# Minibinder design against a DUF669 domain-containing protein

The target is a DUF669 domain-containing protein.

Target sequence: MSTFDPASFLDQTTTEGNSTVSVPVPEGDYTAVIDGDPEVRQWQGKKDPSKSGLALDIQWSIDSPGVRELLGRDLVRVKQGIMLDLNESGGLDTGRGRNVPLGRLREAVGLNTPGKPFNFRMLTGKVATVKIVHRTDGDAIYAEVKAVAPLA

Starting binder: MTREEGARLMERVLRARRERRGEPAVPSPVEAKANEAILGVYLRLKRIDPARAERVLEARRRQ

Predicted complex (target, then binder):
């Protein structure tokens, strides 16, 4: 039984790099909960700064004991960004073909009924099935929400 | 608040919501799955970000 020696540990040398990214949520379908009020942010195009708009940020908590154990985290969250189409008055555009990704989210959680009121805070606490896929950006792999469907 | 106390609170909120909405006293399998997910997330979130946990509880209470 060897005695731990801190000095020897500190003197060790590696030519291997350490990871600079967290392990992503594995690809798959998960039960998830919107764990707070959505946030709205402004964005501006990096290639064309004259392009700007609003995006909706949805924070999902993934309900999977296996993923919590795999990642070593008590709460596993994935953010979903949804680009918003605005009408000329600066409000939410409800025209045909507009805000389709938002429409799919609303449909998945039962908040897309014509004639019934909707506001973004109603999304808080909703439960759905989220499809997680990986996206590669250079050497980094990120989890992203590809689709949201009604809980089954 | 203890884990057990938080669980009882959320269960009361979800039961009251079901009653307010005129839904069956026994949740469907899908509703039960949703309730289990909400409870689990609420309890975990309560430890890390209590303000967000309260927003989730209040949202279910209001709806």
């Amino acid at each position: 039984m060897s005695t731990f020696d801190p000095a020897s540990f500190l003197d060790q040398t590696t030519t291997e790099g350490n990871s600079t990214v967290s392990v992503p949520v594995p690809e798959g379908d998960y039960t998830a909960v919107i764990d707070g009020d959505p946030e709205v942010r402004q964005w501006q195009g990096k290639k064309d700064p004259s392009k700007s708009g609003l995006a909706l940020d949805i924070q999902w908590s993934i309900d999977s004991p296996g993923v919590r154990e795999l990642l070593g985290r008590d709460l596993v969250r994935v953010k979903q960004g949804i680009m918003l189409d605005l009408n000329e008055s600066g409000g939410l555009d409800t025209g045909r073909g507009r805000n389709v990704p938002l429409g799919r989210l609303r449909e998945a959680v039962g908040l897309n009924t014509p004639g019934k009121p909707f506001n973004f805070r109603m999304l808080t606490g909703k439960v759905a099935t989220v499809k997680i896929v990986h996206r590669t950006d250079g050497d980094a792999i990120y989890a992203e929400v590809k689709a949201v469907a009604p809980l089954a | 608040m203890t884990r057990e106390e938080g669980a009882r609170l959320m269960e009361r909120v979800l039961r009251a919501r079901r009653e307010r909405r005129g839904e069956p006293a026994v949740p469907s399998p899908v509703e039960a799955k949703a309730n289990e997910a909400i409870l689990g997330v609420y309890l975990r979130l309560k430890r890390i970000d209590p303000a967000r946990a309260e927003r989730v509880l209040e949202a279910r209470r209001r709806q």

None of these binders has been made or assayed, and all structures and outcomes are predictions.

## Trial 1: Ile48 to Ala

Versus the starting design, the Ile48 to Ala variant is predicted to be about as good a binder. Ile48, on binder helix 2, rests against target Leu75, which the shorter alanine only grazes. Elsewhere, binder Asp49 gains a salt bridge to target Arg77, and binder Arg44 switches its bridge from target Asp74 to Asp63. These shifts may offset the lost packing. The starting design remains the current lead.

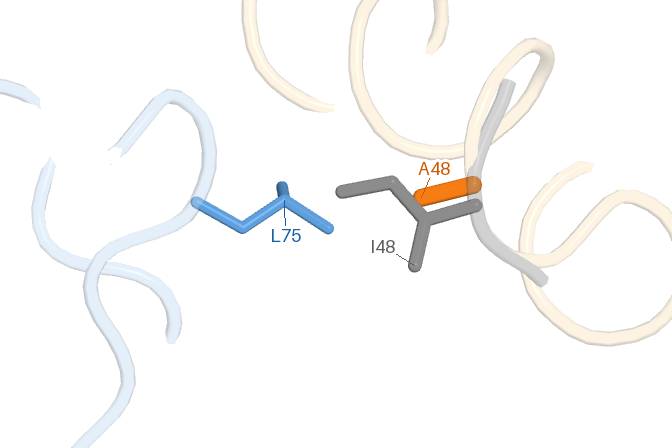
Ile48 to Ala beside target Leu75, with the old side chain gray, the new one orange and the target blue. Only one of the repeated predictions is pictured each time, with dashes for its possible hydrogen bonds; only those that persist from model to model count as bonds in the text.

## Trial 2: Ala37 to Asn

Introduce Ala37 to Asn and the result is a steep decline in predicted binding. The methyl group of Ala37, on helix 2, sits against target Asp63. The variant cannot be placed reliably on the target, so its contacts are unknown, but the larger, polar amide may not fit here. Ala37 stays.

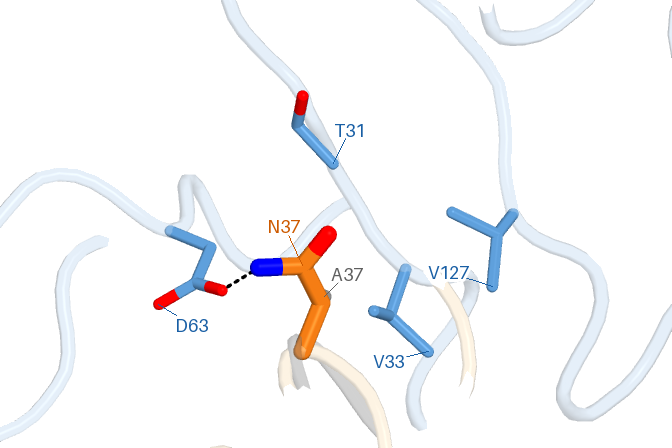
Ala37 to Asn among target Thr31, Val33, Asp63 and Val127.

## Trial 3: Lys33 to Tyr and Ile48 to Glu

Consider Lys33 to Tyr with Ile48 to Glu. The pair badly hurts predicted binding. In the current lead, Lys33 lies against target Leu151 and hydrogen-bonds to the backbone of target Ala152, while Ile48 meets target Leu75. The variant has no dependable pose. Either a rigid ring replacing flexible lysine or a charge beside leucine could be responsible, and neither is kept.

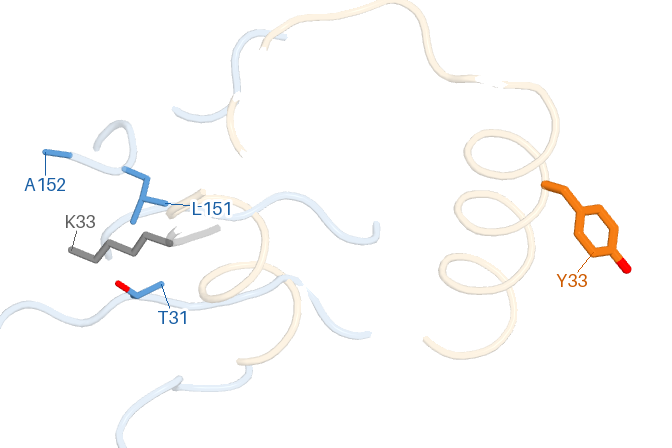
Lys33 to Tyr, overlaid on the earlier design's pose, near target Thr31, Leu151 and Ala152.

## Trial 4: Glu31 to Ala and Gly40 to Asn

With the current lead as the baseline, Glu31 to Ala plus Gly40 to Asn raises predicted affinity. Binder position 31 has no lasting target contact before or after. Gly40 has none either, but Asn40 reaches from helix 2 to touch target Asp63 and hydrogen-bond with it. An amide donor suits a carboxylate, making this a plausible source of the gain, although neither substitution is tried alone. Both are carried forward.

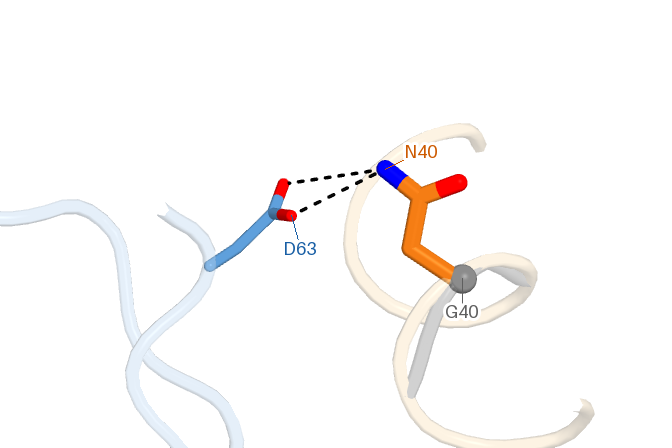
Gly40 to Asn beside target Asp63.

## Trial 5: Arg47 to Ala

Relative to the current lead, Arg47 to Ala leaves the modelled association about the same. Alanine gives up the salt bridge from Arg47 to target Asp74, and binder Arg44 loses its bridge to that residue too. These charge pairs seem to add little, perhaps because water competes for them. The current lead stands.

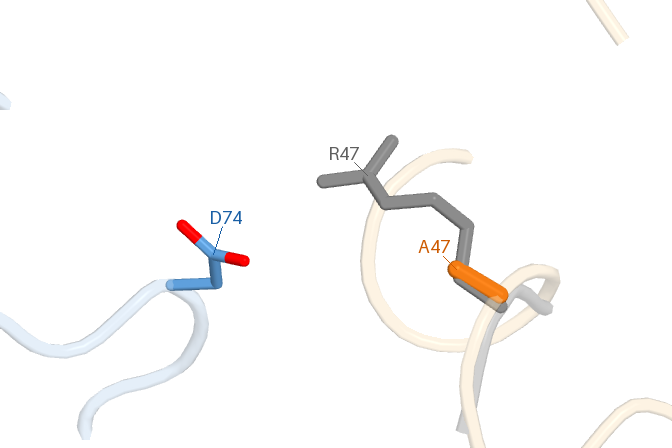
Arg47 to Ala beside target Asp74.

## Trial 6: Ala37 to His

Versus the current lead, the Ala37 to His variant is expected to be the weaker binder. Where alanine simply touches target Asp63, histidine hydrogen-bonds to it and reaches target Thr31. However, binder Val30 loses contact with target Leu151 and Ala152, suggesting that the ring pushes the start of helix 2 away. Ala37 is retained.

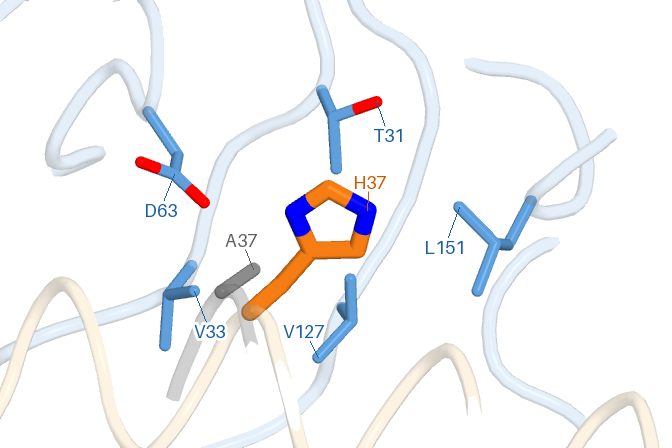
Ala37 to His near target Thr31, Asp63 and Leu151.

## Trial 7: Val30 to Leu and Ala37 to Val

Introduce Val30 to Leu with Ala37 to Val and predicted binding declines. Leu30 meets target Leu151 and Ala152 just as valine does. Val37 keeps the contact with target Asp63 and adds target Thr31 and Val127. Crowding at position 37 would fit the asparagine and histidine results, but Leu30 may also contribute. Both are dropped.

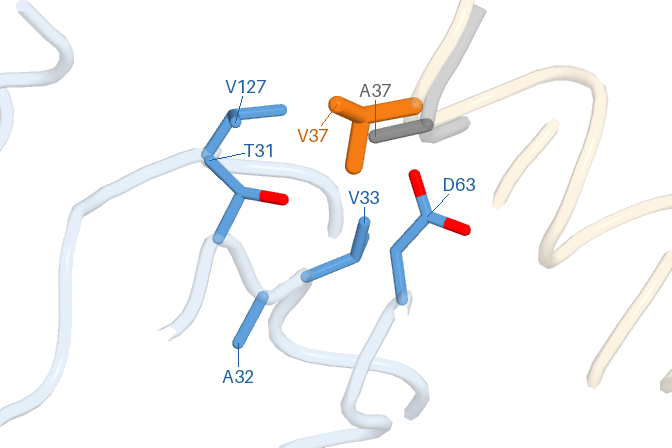
Ala37 to Val among target Thr31, Asp63 and Val127.

## Trial 8: Asn40 to Glu and Leu45 to Met

Take Asn40 to Glu with Leu45 to Met. Together they hurt predicted binding. Glu40 loses the hydrogen bond to target Asp63 and only brushes that residue and target Arg68. Met45 preserves leucine's contact with target Leu75 and adds target Asp35. Putting an acid near another acid is a likely cost, though the two effects are not separated. The current lead is unchanged.

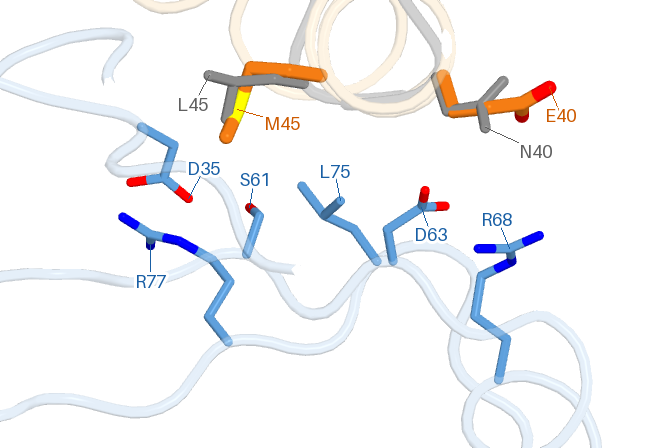
Asn40 to Glu and Leu45 to Met with target Asp35, Asp63, Arg68 and Leu75.

## Trial 9: Ala37 to Ser and Ala59 to Asn

With the current lead as the baseline, Ala37 to Ser plus Ala59 to Asn lowers computed affinity. Each keeps its packing and adds a hydrogen bond: Ser37 to target Asp63, and Asn59, on helix 3, to the backbone of target Thr124. Meanwhile, binder Arg52 loses its salt bridge to target Asp35. The new bonds may not repay that loss or the cost of stripping water from polar groups. Both alanines stay.

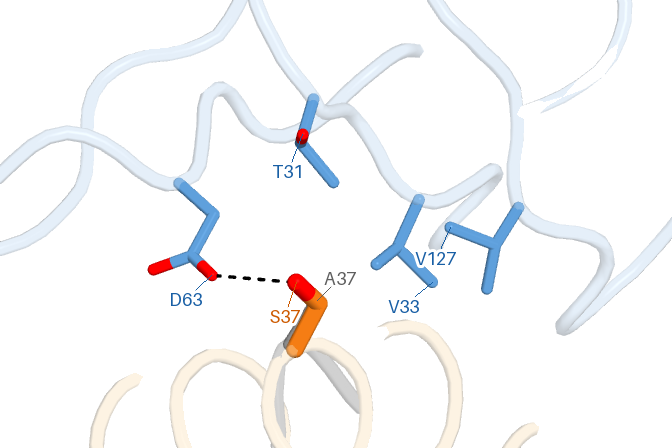
Ala37 to Ser among target Thr31, Val33, Asp63 and Val127.

## Trial 10: Lys33 to Arg

Relative to the current lead, Lys33 to Arg makes little difference to the predicted association. Lysine leans on target Leu151, whereas arginine hydrogen-bonds to the backbone of target Ala152. The exchange between two long, positive side chains appears even, and Lys33 remains.

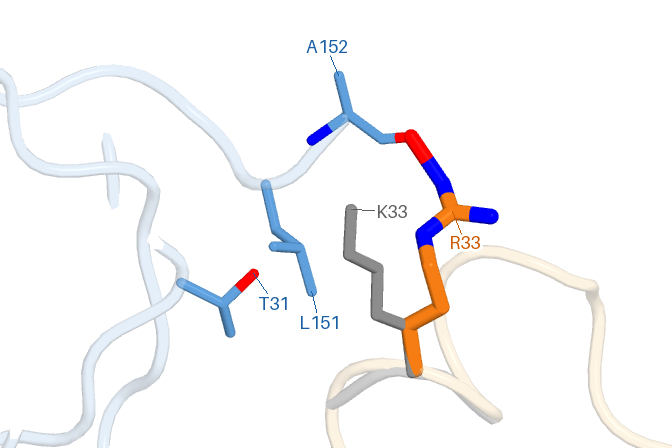
Lys33 to Arg near target Thr31, Leu151 and Ala152.

## Trial 11: Arg52 to Lys

Versus the current lead, the Arg52 to Lys variant is predicted to bind about equally well. Arg52, on helix 3, lies against target Asp35 and Gly36 and forms a salt bridge with the aspartate. Lysine loses these contacts and stays near the like charge of target Arg77. A new hydrogen bond from binder Arg44 to the backbone of target Asp74 may compensate. Arg52 is kept.

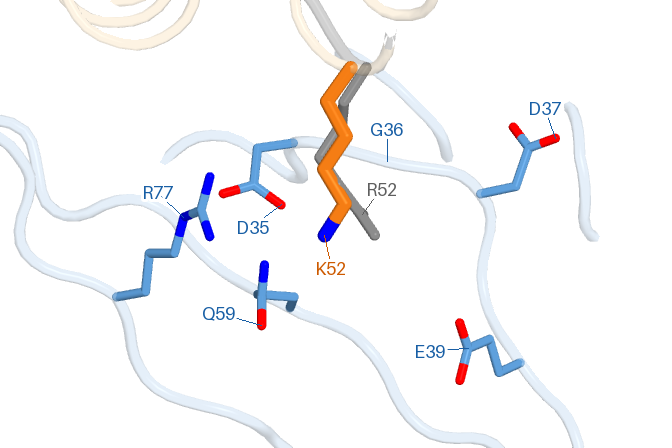
Arg52 to Lys near target Asp35, Gly36 and Arg77.

## Trial 12: Arg3 to Glu and Arg55 to Asn

Introduce Arg3 to Glu with Arg55 to Asn and there is no real shift in predicted binding. Position 3, on helix 1, makes no lasting target contact either way. On helix 3, Asn55 trades arginine's salt bridge with target Asp37 for glancing contacts. Binder Arg60 and Gln63 gain hydrogen bonds to the target backbone, possibly balancing this and some lost packing. Neither substitution is adopted.

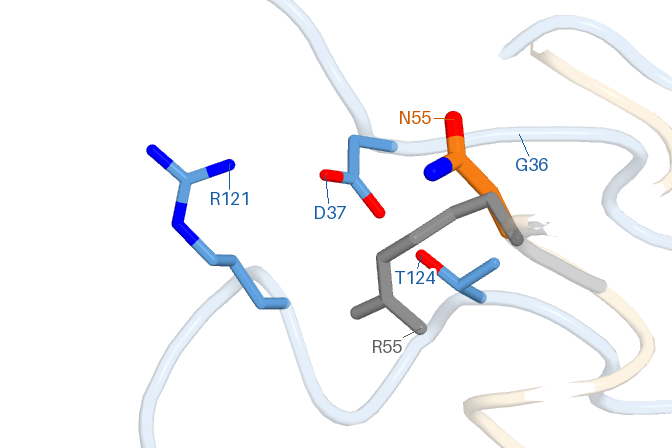
Arg55 to Asn near target Gly36, Asp37 and Thr124.

## Trial 13: Lys33 to Tyr and Val41 to Trp

Consider Lys33 to Tyr with Val41 to Trp. The combination severely hurts predicted binding, and no reliable pose emerges. Val41, midway along helix 2, nestles against target Val33 and Ser61, where tryptophan may be too large. Yet tyrosine again replaces the lysine that meets target Leu151, as in trial 3, so the loss cannot be assigned to tryptophan. Both are discarded.

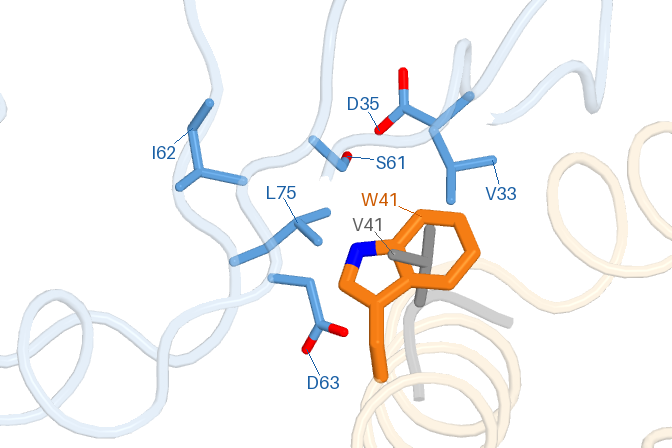
Val41 to Trp among target Val33, Ser61 and Leu75.

## Trial 14: Lys33 to Ala and Arg55 to Asn

With the current lead as the baseline, Lys33 to Ala plus Arg55 to Asn lowers expected affinity. Unlike lysine, Ala33 scarcely reaches target Leu151, and binder Val30 loses target Ala152. Asn55 replaces the salt bridge to target Asp37 with a hydrogen bond. Since Asn55 is tolerated in trial 12, shortening Lys33 is the likelier cause, though it is not tried alone. The current lead stands.

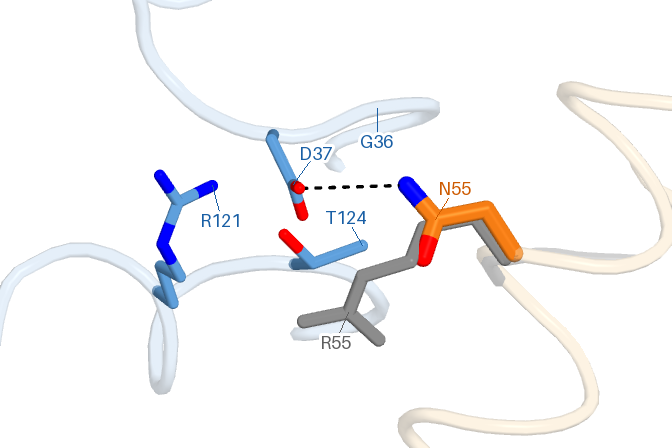
Arg55 to Asn with target Gly36, Asp37, Arg121 and Thr124.

## Trial 15: Arg60 to Gln

Relative to the current lead, Arg60 to Gln strengthens the modelled association. Arg60, late in helix 3, only skims target Gly125, whereas glutamine hydrogen-bonds to its backbone. A neutral amide may also suit the neighbouring target Lys126 better than a positive charge does, although binder Arg21 now sits near that lysine and some packing is lost elsewhere. Gln60 joins the current lead.

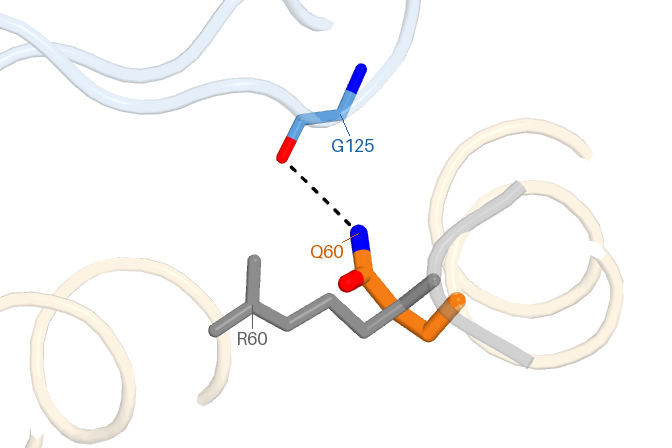
Arg60 to Gln beside target Gly125.

## Trial 16: Lys33 to Arg

Versus the current lead, now carrying Gln60, the Lys33 to Arg variant is expected to be a comparable binder. Here lysine both touches target Leu151 and hydrogen-bonds to the backbone of target Ala152. Arginine keeps only the packing, suggesting that this bond matters little. Lys33 stays.

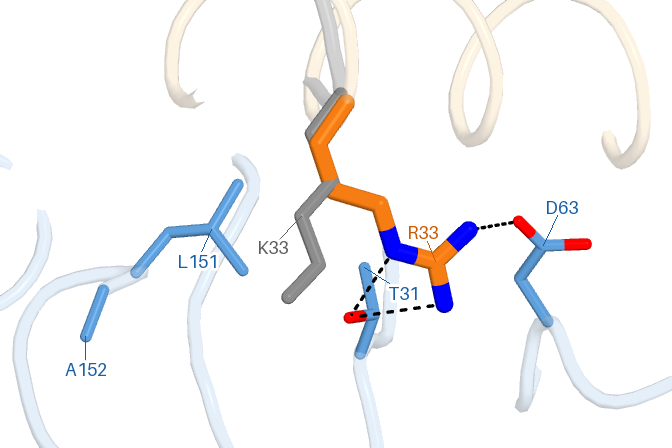
Lys33 to Arg with target Thr31, Asp63, Leu151 and Ala152.

## Trial 17: Asp49 to Glu

Introduce Asp49 to Glu and predicted binding hardly moves. Asp49, in the loop between helices 2 and 3, just reaches target Arg77, and the longer glutamate forms a salt bridge with it. Binder Arg44 loses its hydrogen bond to the backbone of target Asp74, which may cancel the gain. The substitution is not kept.

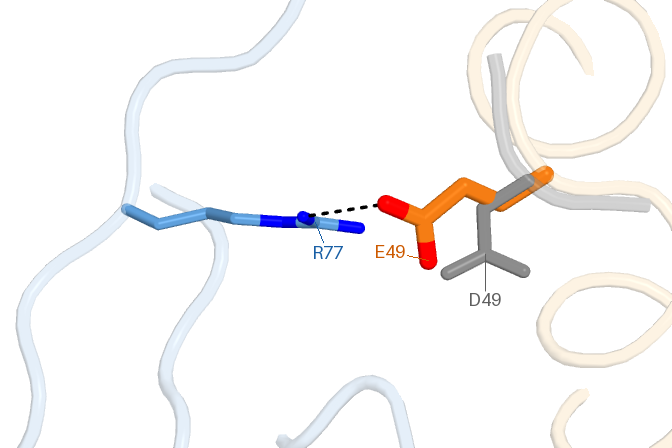
Asp49 to Glu beside target Arg77.

## Trial 18: Leu45 to Gln and Arg52 to Lys

Take Leu45 to Gln with Arg52 to Lys. The pair sharply reduces predicted binding and leaves no trustworthy pose. In the current lead, Leu45 makes a hydrophobic contact with target Leu75, and Arg52 bonds to both the backbone and side chain of target Asp35. Lys52 alone is tolerated in an earlier lead, so suspicion falls on the polar Gln45 or on the combination. Neither is carried forward.

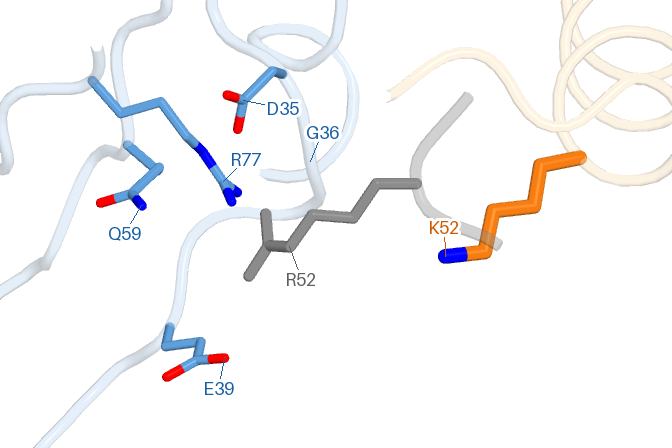
Arg52 to Lys, overlaid on the earlier design's pose, near target Asp35, Gly36 and Arg77.

## Final design

The best design carries Glu31 to Ala, Gly40 to Asn and Arg60 to Gln, and is predicted to bind far better than the starting design.

Final sequence: MTREEGARLMERVLRARRERRGEPAVPSPVAAKANEAILNVYLRLKRIDPARAERVLEAQRRQ

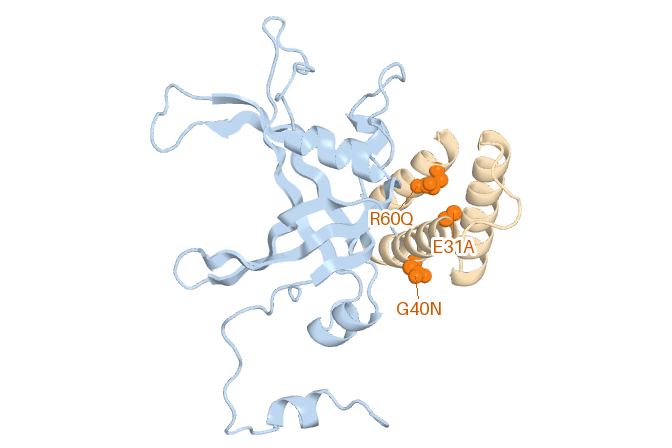
The final complex, with the target pale blue, the binder pale orange and the substituted side chains as orange spheres.

## What the target wants from a binder

The predictions favor an interface carried by binder helices 2 and 3. Along helix 2, nonpolar side chains supply much of the packing: Val30 meets target Leu151 and Ala152, Ala34 and Ile38 meet target Val127, Val41 meets target Val33 and Ser61, and Leu45 meets target Leu75. Binder position 37 does best as alanine, and position 33 accepts a long, flexible lysine or arginine.

Neutral amides feature in both predicted gains, with binder Asn40 bonding to target Asp63 and binder Gln60 to the backbone of target Gly125. Individual salt bridges from binder positions 47, 49, 52 and 55 appear to matter less.

The predictions argue against enlarging binder position 37, even when that adds contacts. Less certainly, because these substitutions come in pairs, they also disfavor tyrosine or alanine at 33, an acid at 40, a bulky ring at 41 and a polar side chain at 45.